The target is a UrcA family protein from an Alphaproteobacteria bacterium.

Target sequence: MSRQLTLQATLILFLSAGPSAACDPEEMINELRAQCRDAITSAVTLIEPLKPALAAPDRNTVESKIKEATELCNSDKYSDGYTVTAKLARFIGHLEARSGIAPQL

Starting antibody Fv, with heavy (HC) and light (LC) chains each numbered sequentially: VH: EVQLVESGGGLVQPGRSLTLSCGASGFDFHLYSMHWVRQAPGKGLEWVSGINPDGSRTGYADSVKGRFIISRDNAKNSLYLHMRSLTAEDTALYYCAKFILLFGLDDDDDDYWGQGTLVTVSS VL: QSVLTQPPSVSAAPGQKVAISCSGSTSIFGSDDLSWYQQFPGTAPKLLLYDVNKRASGIPDRFSGSKSGTSATLGITGLQTGDEAVYFCSTFDYSDYKLLFGGGTKLTVL

Predicted structure:
Amino acid sequence: MSRQLTLQATLILFLSAGPSAACDPEEMINELRAQCRDAITSAVTLIEPLKPALAAPDRNTVESKIKEATELCNSDKYSDGYTVTAKLARFIGHLEARSGIAPQL
Amino acid sequence: EVQLVESGGGLVQPGRSLTLSCGASGFDFHLYSMHWVRQAPGKGLEWVSGINPDGSRTGYADSVKGRFIISRDNAKNSLYLHMRSLTAEDTALYYCAKFILLFGLDDDDDDYWGQGTLVTVSS
Amino acid sequence: QSVLTQPPSVSAAPGQKVAISCSGSTSIFGSDDLSWYQQFPGTAPKLLLYDVNKRASGIPDRFSGSKSGTSATLGITGLQTGDEAVYFCSTFDYSDYKLLFGGGTKLTVL
Repeated sequence: MSRQLTLQATLILFLSAGPSAACDPEEMINELRAQCRDAITSAVTLIEPLKPALAAPDRNTVESKIKEATELCNSDKYSDGYTVTAKLARFIGHLEARSGIAPQL
Repeated sequence: EVQLVESGGGLVQPGRSLTLSCGASGFDFHLYSMHWVRQAPGKGLEWVSGINPDGSRTGYADSVKGRFIISRDNAKNSLYLHMRSLTAEDTALYYCAKFILLFGLDDDDDDYWGQGTLVTVSS
Repeated sequence: QSVLTQPPSVSAAPGQKVAISCSGSTSIFGSDDLSWYQQFPGTAPKLLLYDVNKRASGIPDRFSGSKSGTSATLGITGLQTGDEAVYFCSTFDYSDYKLLFGGGTKLTVL
């Protein structure tokens, strides 16, 4: 009886911990979302110096992929967001090669 | 609604330090380069510093280089300017600004500027 | 700022047109990352044009822009007294990661 009451009291105490507790699910989701967004940010950072050389069809493709990835990260679809971001980064690499612009690492 | 709110300005003595903050909301802050622009009373616009989306590149006006540090925290949608070794020539209204990205990612084709925070450097 | 050069002032009568020039070095001024701003006293600057000739949201078509070589022009037709303001050109130098402003041009509408 006392072992069950101690376990239940310990469990209730952890569940009643404030929103800043280390096991806070909202904090974990915020971190996952931020990581998803950081991947997009890294890809966007690569495109900035290409802007003067970018023709309209390629600009539209980049724009569409940034929007798609951002919506996926913001909707907590992180795996899909990473997949779109990886395809975008590959496309940017293709644009760098076609334009004769050295890759930025 | 896009908002940029600067804070941290005030009256300081020459040689002291001050940190400005800019809170952003209503847009995907992590996609945009961000800038500090200042305007001394009766003077034109002077770009102070800028930072790219992931913070890997920064730029500074010659007048502030070595004294000012720009930074950002994308998780908090926040932009900062740490100012050291202030002089009377740094007295100005300091704006936080978001400029149009490379493409029309927003529904509006516009820049956004905060209201500015006043920094007065005087003995 | 000696990098982007604007005339300090221009003037014209209501209903007329005016052109405000902006010039710079080939290394800084070579991209189409060129913008124009309007500023009234006591207010933040307002974007008029970006990418040389694209109008920002809500900007009427009597504001126009062009660029040739290292010189850019803001054109304003059908001048109104409400157009009295200071106008700045701006460009971004991706090589040095610097945003540059011209010194500003005060437009007076007589």

All structures and effects on binding are computational predictions, not measurements.

## Mutant 1

This mutant combines HC Pro53→Leu, HC Leu101→Met and LC Asp51→Tyr. In the starting design, which is the initial reference, the proline rests on target Glu48, the leucine grazes Val44 and Lys51, and the aspartate forms a salt bridge with Arg59 (residue numbers without HC or LC are the target's).

Together the swaps are expected to reduce affinity, and they are dropped. HC Leu53 contacts Val44, HC Met101 only brushes Lys51, and LC Tyr51 lies against Arg59. Losing the salt bridge, along with hydrogen bonds to Thr41 and Thr45, may outweigh the new packing.

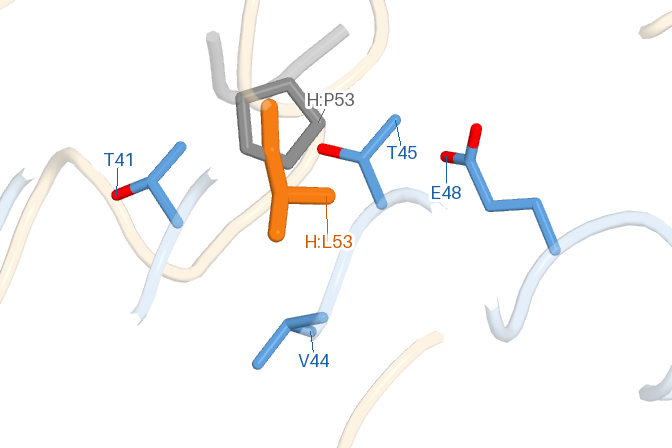
HC Pro53→Leu is shown with the old side chain in gray, the new one in orange, and target Thr41, Val44, Thr45 and Glu48 in blue. Only one of the repeated predictions is pictured each time, with dashes for its possible hydrogen bonds; the text goes by what most predictions agree on, which may be fewer bonds.

## Mutant 2

HC Leu31→Tyr replaces a CDR-H1 side chain that rests against Ile66. The swap is expected to reduce affinity sharply and is not kept. The mutant cannot be placed reliably on the target, so its contacts are unknown. A large ring with a polar tip may fit poorly at this hydrophobic spot.

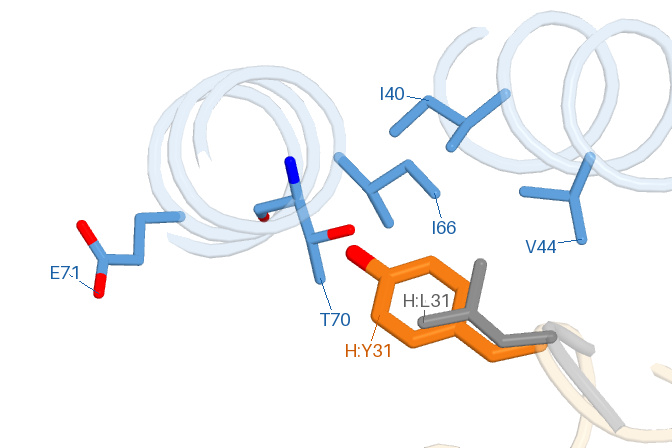
HC Leu31→Tyr is overlaid on the reference pose, beside target Ile40, Val44, Ile66 and Thr70.

## Mutant 3

The swaps are HC His30→Thr, HC Asp54→Leu and HC Leu102→Gln. The histidine lies against Arg37 and hydrogen-bonds to Thr41, and the aspartate bonds to Thr45. The leucine contacts Ile47 and Lys51, with its backbone bonded to Arg59.

This set is expected to reduce affinity, so the reference stands. HC Thr30 keeps the bonds to Thr41 but leaves Arg37, HC Leu54 loses the side-chain bond to Thr45, and HC Gln102 hardly reaches the target. Any of these losses could contribute.

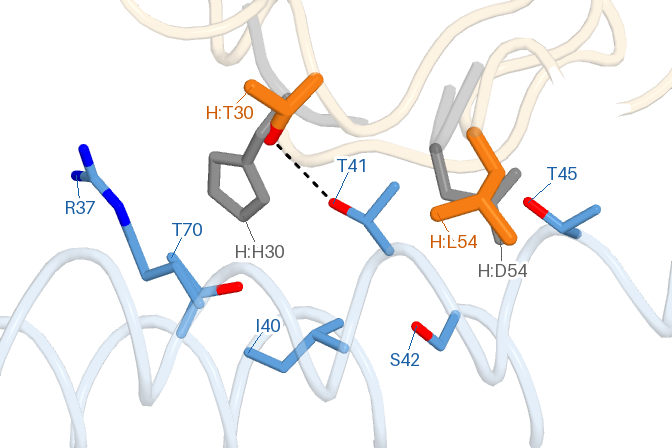
HC His30→Thr and HC Asp54→Leu appear with target Arg37, Thr41 and Thr45.

## Mutant 4

LC Asp33→Leu removes a CDR-L1 carboxylate that pairs with Lys51. Affinity is expected to stay about the same, and the swap is not adopted. The leucine settles against Pro52 and LC Tyr94 reaches Pro49, while hydrogen bonds to Asn74 and Glu48 disappear. Either the salt bridge adds little here or the new packing offsets its loss.

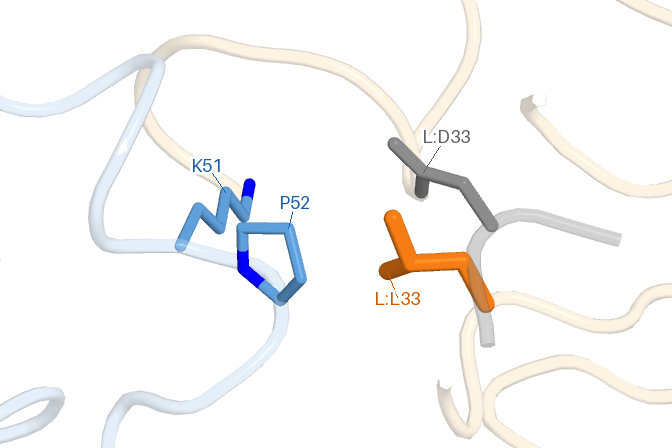
LC Asp33→Leu is drawn beside target Lys51 and Pro52.

## Mutant 5

HC Asp107→Ser alters a CDR-H3 residue with no persistent target contact. The swap is expected to enhance affinity, and this mutant becomes the reference. Serine makes no lasting contact either, and LC Ser31 leaves Pro52, so the contacts do not explain the gain. Removing a charge from a run of aspartates might ease repulsion within the loop or with Glu63.

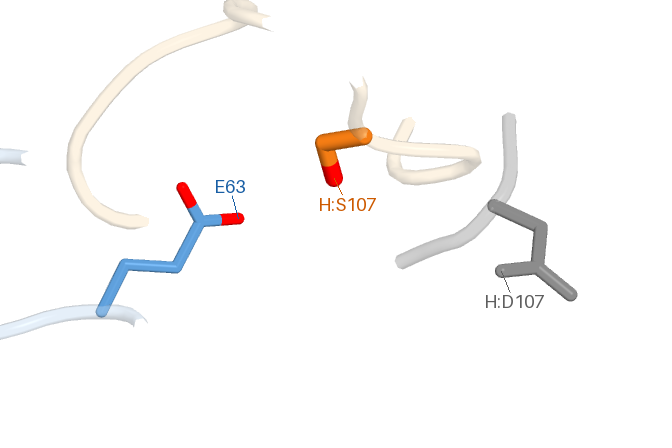
HC Asp107→Ser is shown near target Glu63, with the earlier binder overlaid on the new pose.

## Mutant 6

HC Asp108→Glu lengthens the next residue in the loop, which also lacks a stable target contact. With affinity expected to be essentially unchanged, the reference is retained. The glutamate stays off the target, although LC Tyr94 gains contact with Glu48. Keeping the same charge outside the interface probably disturbs little.

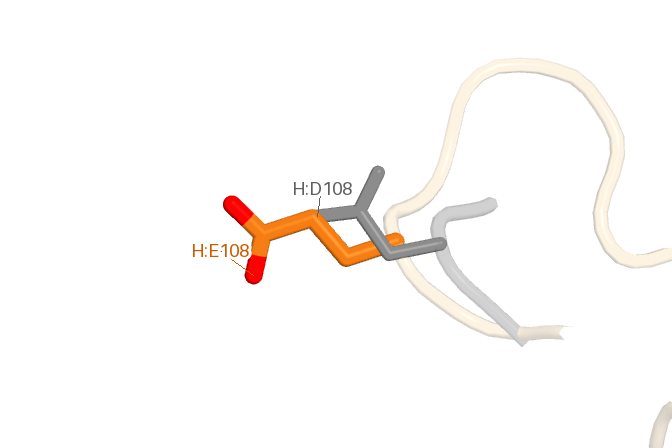
HC Asp108→Glu is shown with no target residue near enough to draw.

## Mutant 7

HC Leu102→Lys puts a charge where the reference contacts Ile47, Lys51 and Val62 and makes a backbone hydrogen bond to Lys51. A large reduction in affinity is expected, and leucine stays. The new lysine still lies along Lys51 but loses the other contacts. It likely suffers both from the neighboring positive charge and from poorer hydrophobic packing.

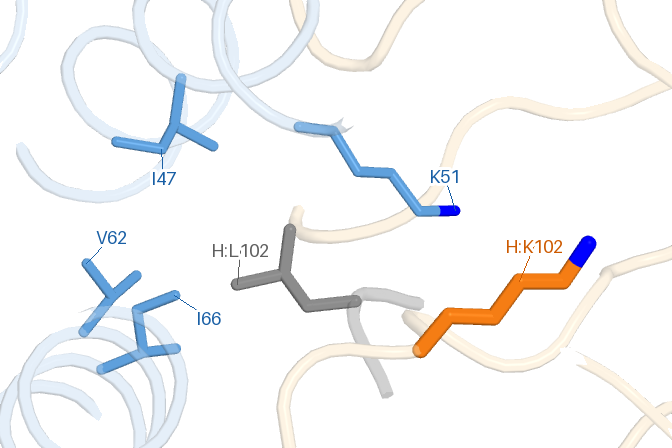
HC Leu102→Lys appears among target Ile47, Lys51, Val62 and Ile66.

## Mutant 8

HC His30→Glu, HC Asp54→Gln and HC Asp106→Glu are made together. The histidine contacts Arg37 and Ile40 and hydrogen-bonds to Thr41 and the Arg37 backbone. HC Asp54 bonds to Thr45, and HC Asp106 skims Lys67.

The combination is expected to reduce affinity greatly and is discarded. HC Glu30 and HC Asp28 form salt bridges with Arg37, HC Gln54 bonds to Ser42, and HC Glu106 has no stable partner. These gains apparently cannot replace the lost side-chain bonds to Thr41 and Thr45 and CDR-H1 contacts with Ile66, Thr70 and Asn74.

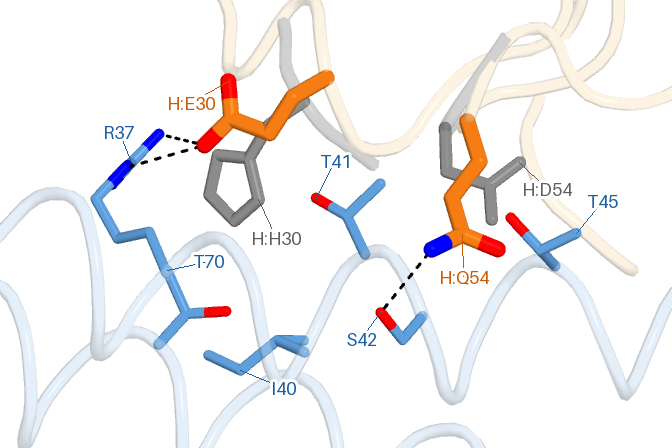
HC His30→Glu and HC Asp54→Gln are drawn with target Arg37, Thr41, Ser42 and Thr45.

## Mutant 9

HC Leu31→Ile moves the branch point of the side chain that touches Ile66. This swap is expected to enhance affinity and joins HC Ser107 in the reference. The isoleucine sits against Val44, while HC Phe103 gains contact with target Leu54 and the backbones of HC Gly104 and HC Leu105 bond to Glu63. A compact, β-branched hydrophobe may fit between the target helices better than leucine or tyrosine.

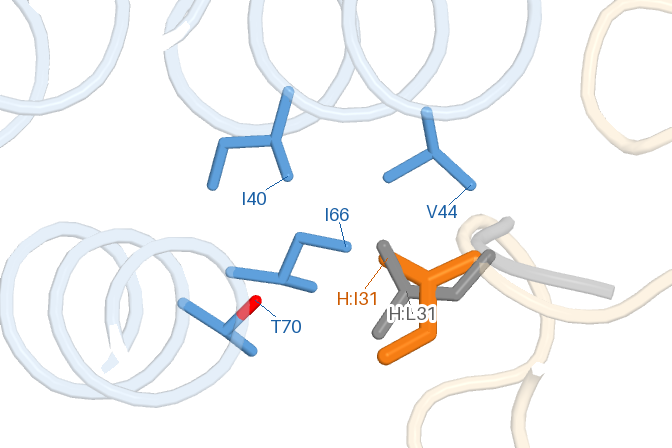
HC Leu31→Ile is shown with target Ile40, Val44, Ile66 and Thr70.

## Mutant 10

CDR-H3 receives HC Ile100→Gly, HC Phe103→Asn and HC Asp108→Glu. Of the old residues, only the phenylalanine consistently touches the target, at Lys51, Leu54 and Arg59.

The mutant is expected to enhance affinity, and all three swaps pass into the reference. HC Asn103 hydrogen-bonds to Glu48, HC Leu101 reaches Ile66, HC Leu102 meets Glu48, and HC Asp106 pairs with Lys51. Some backbone-mediated bonds to Arg37, Lys51 and Glu63 are lost. Glycine's flexibility and asparagine's amide may let the loop settle differently, but neither swap is tested alone. HC Asp108→Glu by itself made little difference in mutant 6.

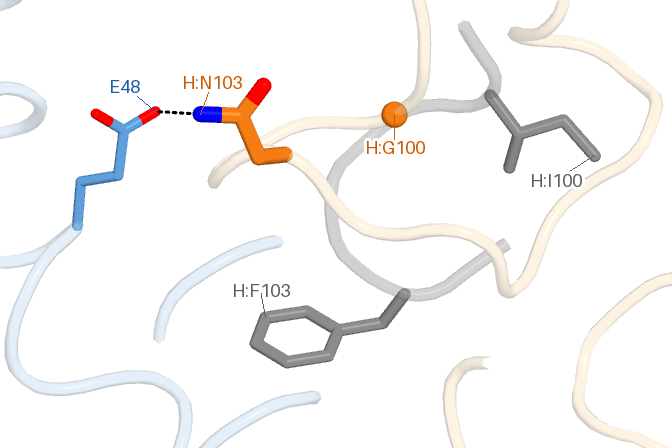
HC Phe103→Asn and HC Ile100→Gly appear with target Glu48, the earlier binder overlaid on the new pose.

## Mutant 11

LC Tyr94→Leu replaces a CDR-L3 ring lying across Glu48, Lys51 and Pro52. Reduced affinity is expected, so tyrosine is kept. Leucine touches Glu48, Pro49 and Pro52 but not Lys51, which gains a bond to the HC Leu102 backbone. Tyrosine's longer reach may cover this patch more fully.

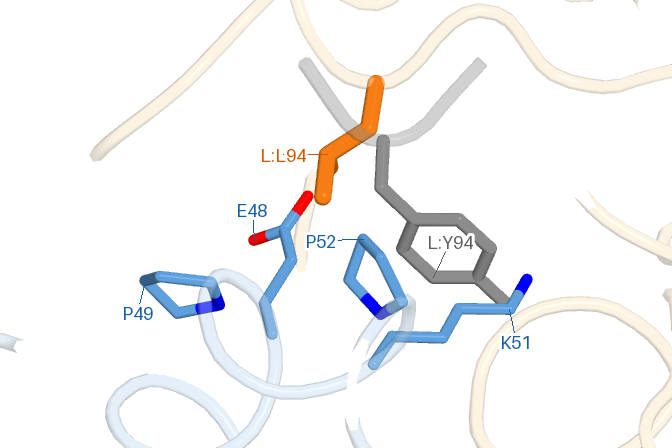
LC Tyr94→Leu is drawn against target Glu48, Pro49, Lys51 and Pro52.

## Mutant 12

HC Leu101→Met changes a residue that now rests on Glu63, Ile66 and Lys67. The swap is expected to reduce affinity and is set aside. Methionine keeps Glu63 and Ile66 and adds a backbone bond to Lys51, but leaves Lys67. HC Asp106 loses its salt bridge, while HC Asp109 pairs with Lys67 close to the like-charged Glu63. The unbranched side chain may hold the loop in a less favorable arrangement.

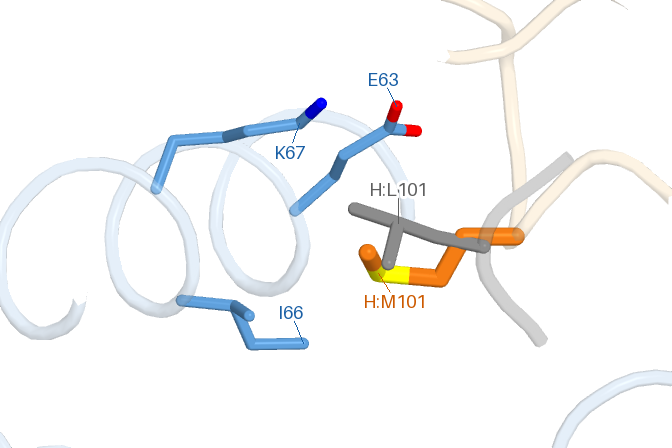
HC Leu101→Met is shown beside target Glu63, Ile66 and Lys67.

## Mutant 13

This mutant carries HC Leu102→Glu, HC Asp106→Glu and LC Tyr94→Phe. The leucine contacts Ile47, Glu48 and Lys51, the aspartate pairs with Lys51 near Glu63, and the tyrosine covers Glu48, Lys51 and Pro52.

These swaps are expected to reduce affinity severely, and none is retained. In a shifted pose, HC Glu102 touches only Lys51, LC Phe94 only Pro52, and HC Glu106 nothing consistently. Placing a charge at a hydrophobic site and losing the salt bridges to Lys51 are plausible causes, though the swaps' effects cannot be separated.

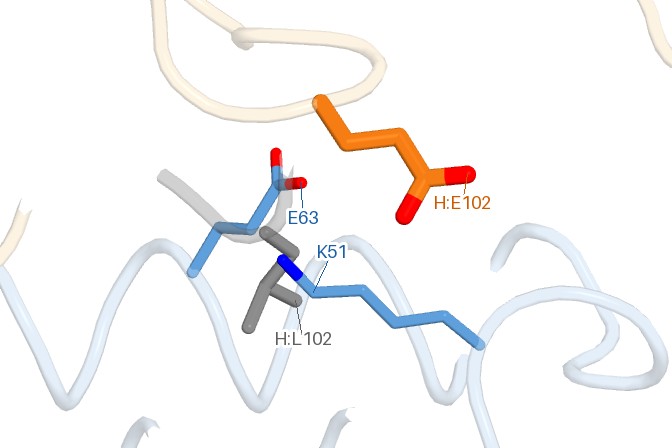
HC Leu102→Glu appears with target Lys51 and Glu63, the reference overlaid on the new pose.

## Mutant 14

HC Leu102→Tyr puts a ring at the position touching Ile47, Glu48 and Lys51. Affinity is expected to fall steeply, leaving the reference unchanged. Tyrosine still contacts Ile47 and Lys51, but HC Asn103 releases Glu48, and HC Asp106 and LC Asp33 release Lys51. New salt bridges form at Arg59 and Lys67, yet the ring's bulk probably disrupts a better network.

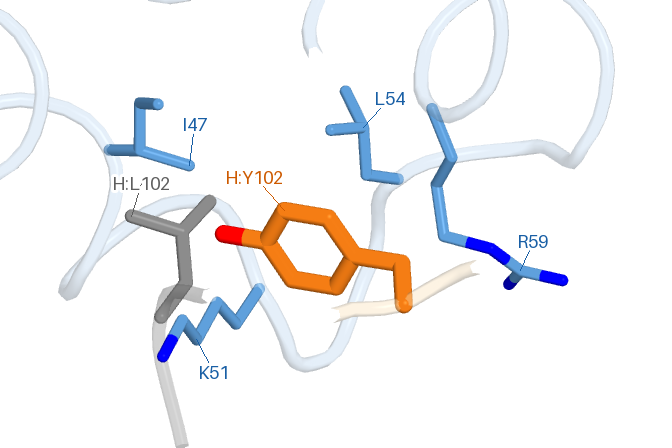
HC Leu102→Tyr is drawn with target Ile47, Lys51, Leu54 and Arg59, the reference overlaid on the new pose.

## Mutant 15

HC Leu102→Gln offers a neutral, polar side chain to the same patch of Ile47, Glu48 and Lys51. It is expected to reduce affinity markedly and is not carried forward. The binder shifts, glutamine moves to Glu63, and neighboring CDR-H3 residues lose their contacts with Ile66, Glu48 and Lys51. Taken with the other swaps here, this suggests that both leucine's shape and its nonpolar character matter.

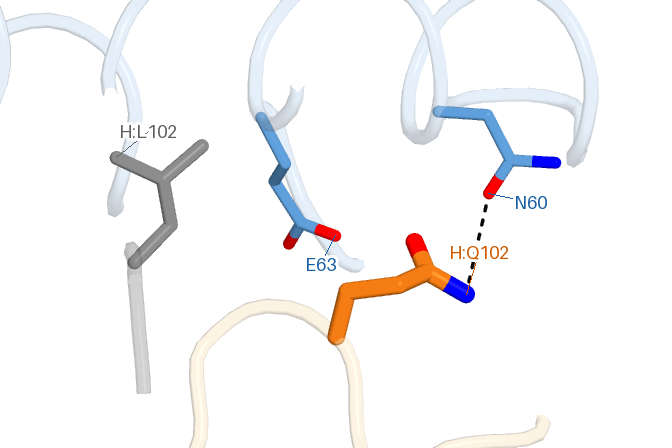
HC Leu102→Gln is shown near target Asn60 and Glu63, the reference overlaid on the new pose.

## Mutant 16

HC His30→Thr is combined with HC Pro53→Tyr and LC Tyr97→His. The histidine rests on Arg37, with its backbone bonded to Thr41. The proline lightly touches Thr41, Val44, Thr45 and Glu48, and LC Tyr97 just reaches Glu48.

A major reduction in affinity is expected, and the reference holds. No dependable pose emerges, so contacts cannot explain the result. One possibility is that tyrosine crowds the helix where proline fits.

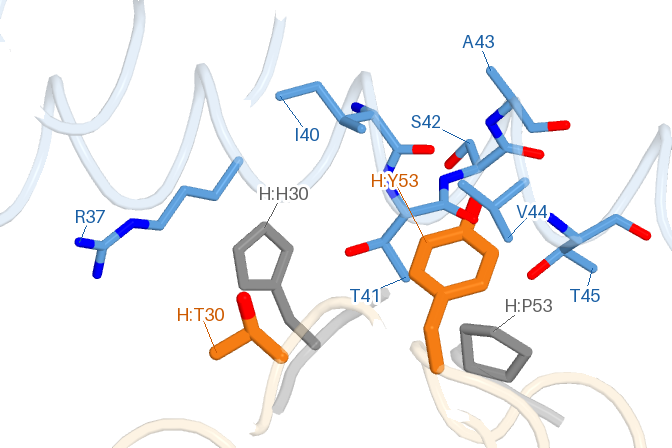
HC Pro53→Tyr and HC His30→Thr are overlaid on the reference pose, beside target Arg37, Thr41, Val44 and Thr45.

## Mutant 17

The swaps are HC His30→Tyr, HC Asn52→Glu and HC Leu101→Ser. The histidine engages Arg37 and Thr41, the asparagine brushes Thr45 and Glu48, and the leucine lies on Glu63, Ile66 and Lys67.

Expected to reduce affinity strongly, the set is dropped. The pose moves, and HC Tyr30 spreads over Arg37, Ile40 and Thr70. HC Glu52 sits against the like-charged Glu48, while HC Ser101 only grazes Lys51. Repulsion and lost hydrophobic packing may both contribute.

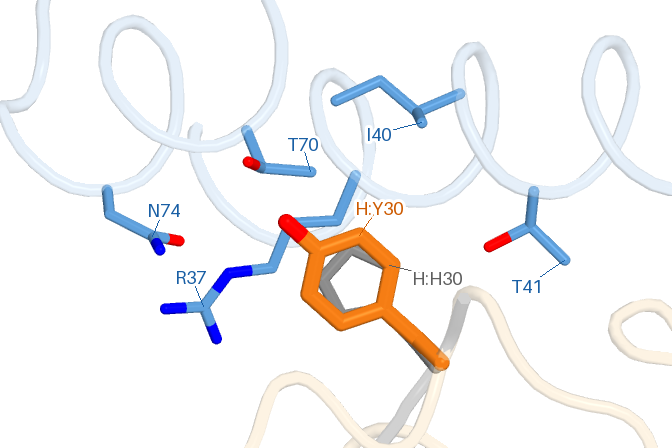
HC His30→Tyr appears with target Arg37, Ile40, Thr41, Thr70 and Asn74.

## Mutant 18

HC Asp28→Ser shortens a CDR-H1 residue that contacts Thr70 and hydrogen-bonds to Asn74. The swap is expected to reduce affinity greatly, so aspartate remains. Serine finds no lasting partner, the binder shifts, and HC Leu101 leaves Glu63, Ile66 and Lys67. New polar contacts at Lys51 and Arg59 do not appear to compensate, suggesting that the aspartate helps orient the whole binder.

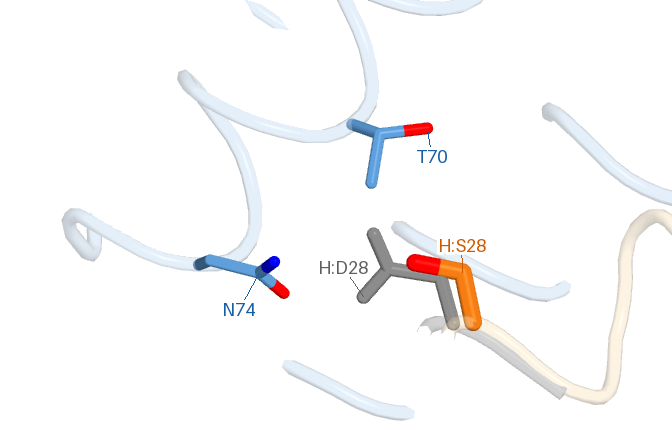
HC Asp28→Ser is drawn beside target Thr70 and Asn74.

## Final design

The best design is mutant 10, which carries HC Leu31→Ile, HC Ile100→Gly, HC Phe103→Asn, HC Asp107→Ser and HC Asp108→Glu. Together these are expected to enhance affinity greatly over the start, and the interface is predicted with confidence.

Final sequence: VH: EVQLVESGGGLVQPGRSLTLSCGASGFDFHIYSMHWVRQAPGKGLEWVSGINPDGSRTGYADSVKGRFIISRDNAKNSLYLHMRSLTAEDTALYYCAKFGLLNGLDSEDDDYWGQGTLVTVSS VL: QSVLTQPPSVSAAPGQKVAISCSGSTSIFGSDDLSWYQQFPGTAPKLLLYDVNKRASGIPDRFSGSKSGTSATLGITGLQTGDEAVYFCSTFDYSDYKLLFGGGTKLTVL

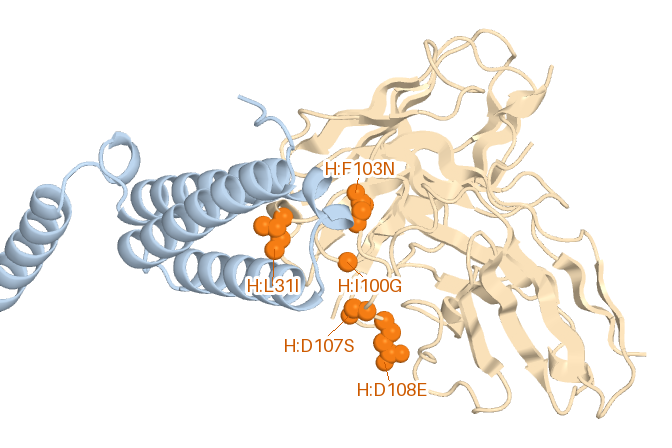
The final complex is shown with the target in pale blue, the binder in pale orange, and side chains that differ from the start as orange spheres.

On this helical surface, the predictions favor branched aliphatic side chains: HC Ile31 against Val44 and Ile66, HC Leu101 against Glu63, Ile66 and Lys67, and HC Leu102 against Ile47, Glu48 and Lys51.

Around them, they favor polar anchors, most clearly HC Asp28 at Thr70 and Asn74, along with the ring of LC Tyr94 over Glu48, Lys51 and Pro52. The best model also places HC His30 at Arg37 and Thr41, HC Asp54 at Thr45, HC Ser33 and HC Asn103 at Glu48, and HC Asp106 at Lys51, although none of these is tested alone. The LC Asp33 salt bridge appears replaceable, at least in the starting design. Away from direct contact, serine is preferred to aspartate at HC 107.

The predictions disfavor tyrosine at HC 31, methionine at HC 101, serine at HC 28 and leucine at LC 94. They also discourage gaining salt bridges at the cost of existing packing and, most consistently, placing a charged, polar or bulky aromatic side chain at HC 102.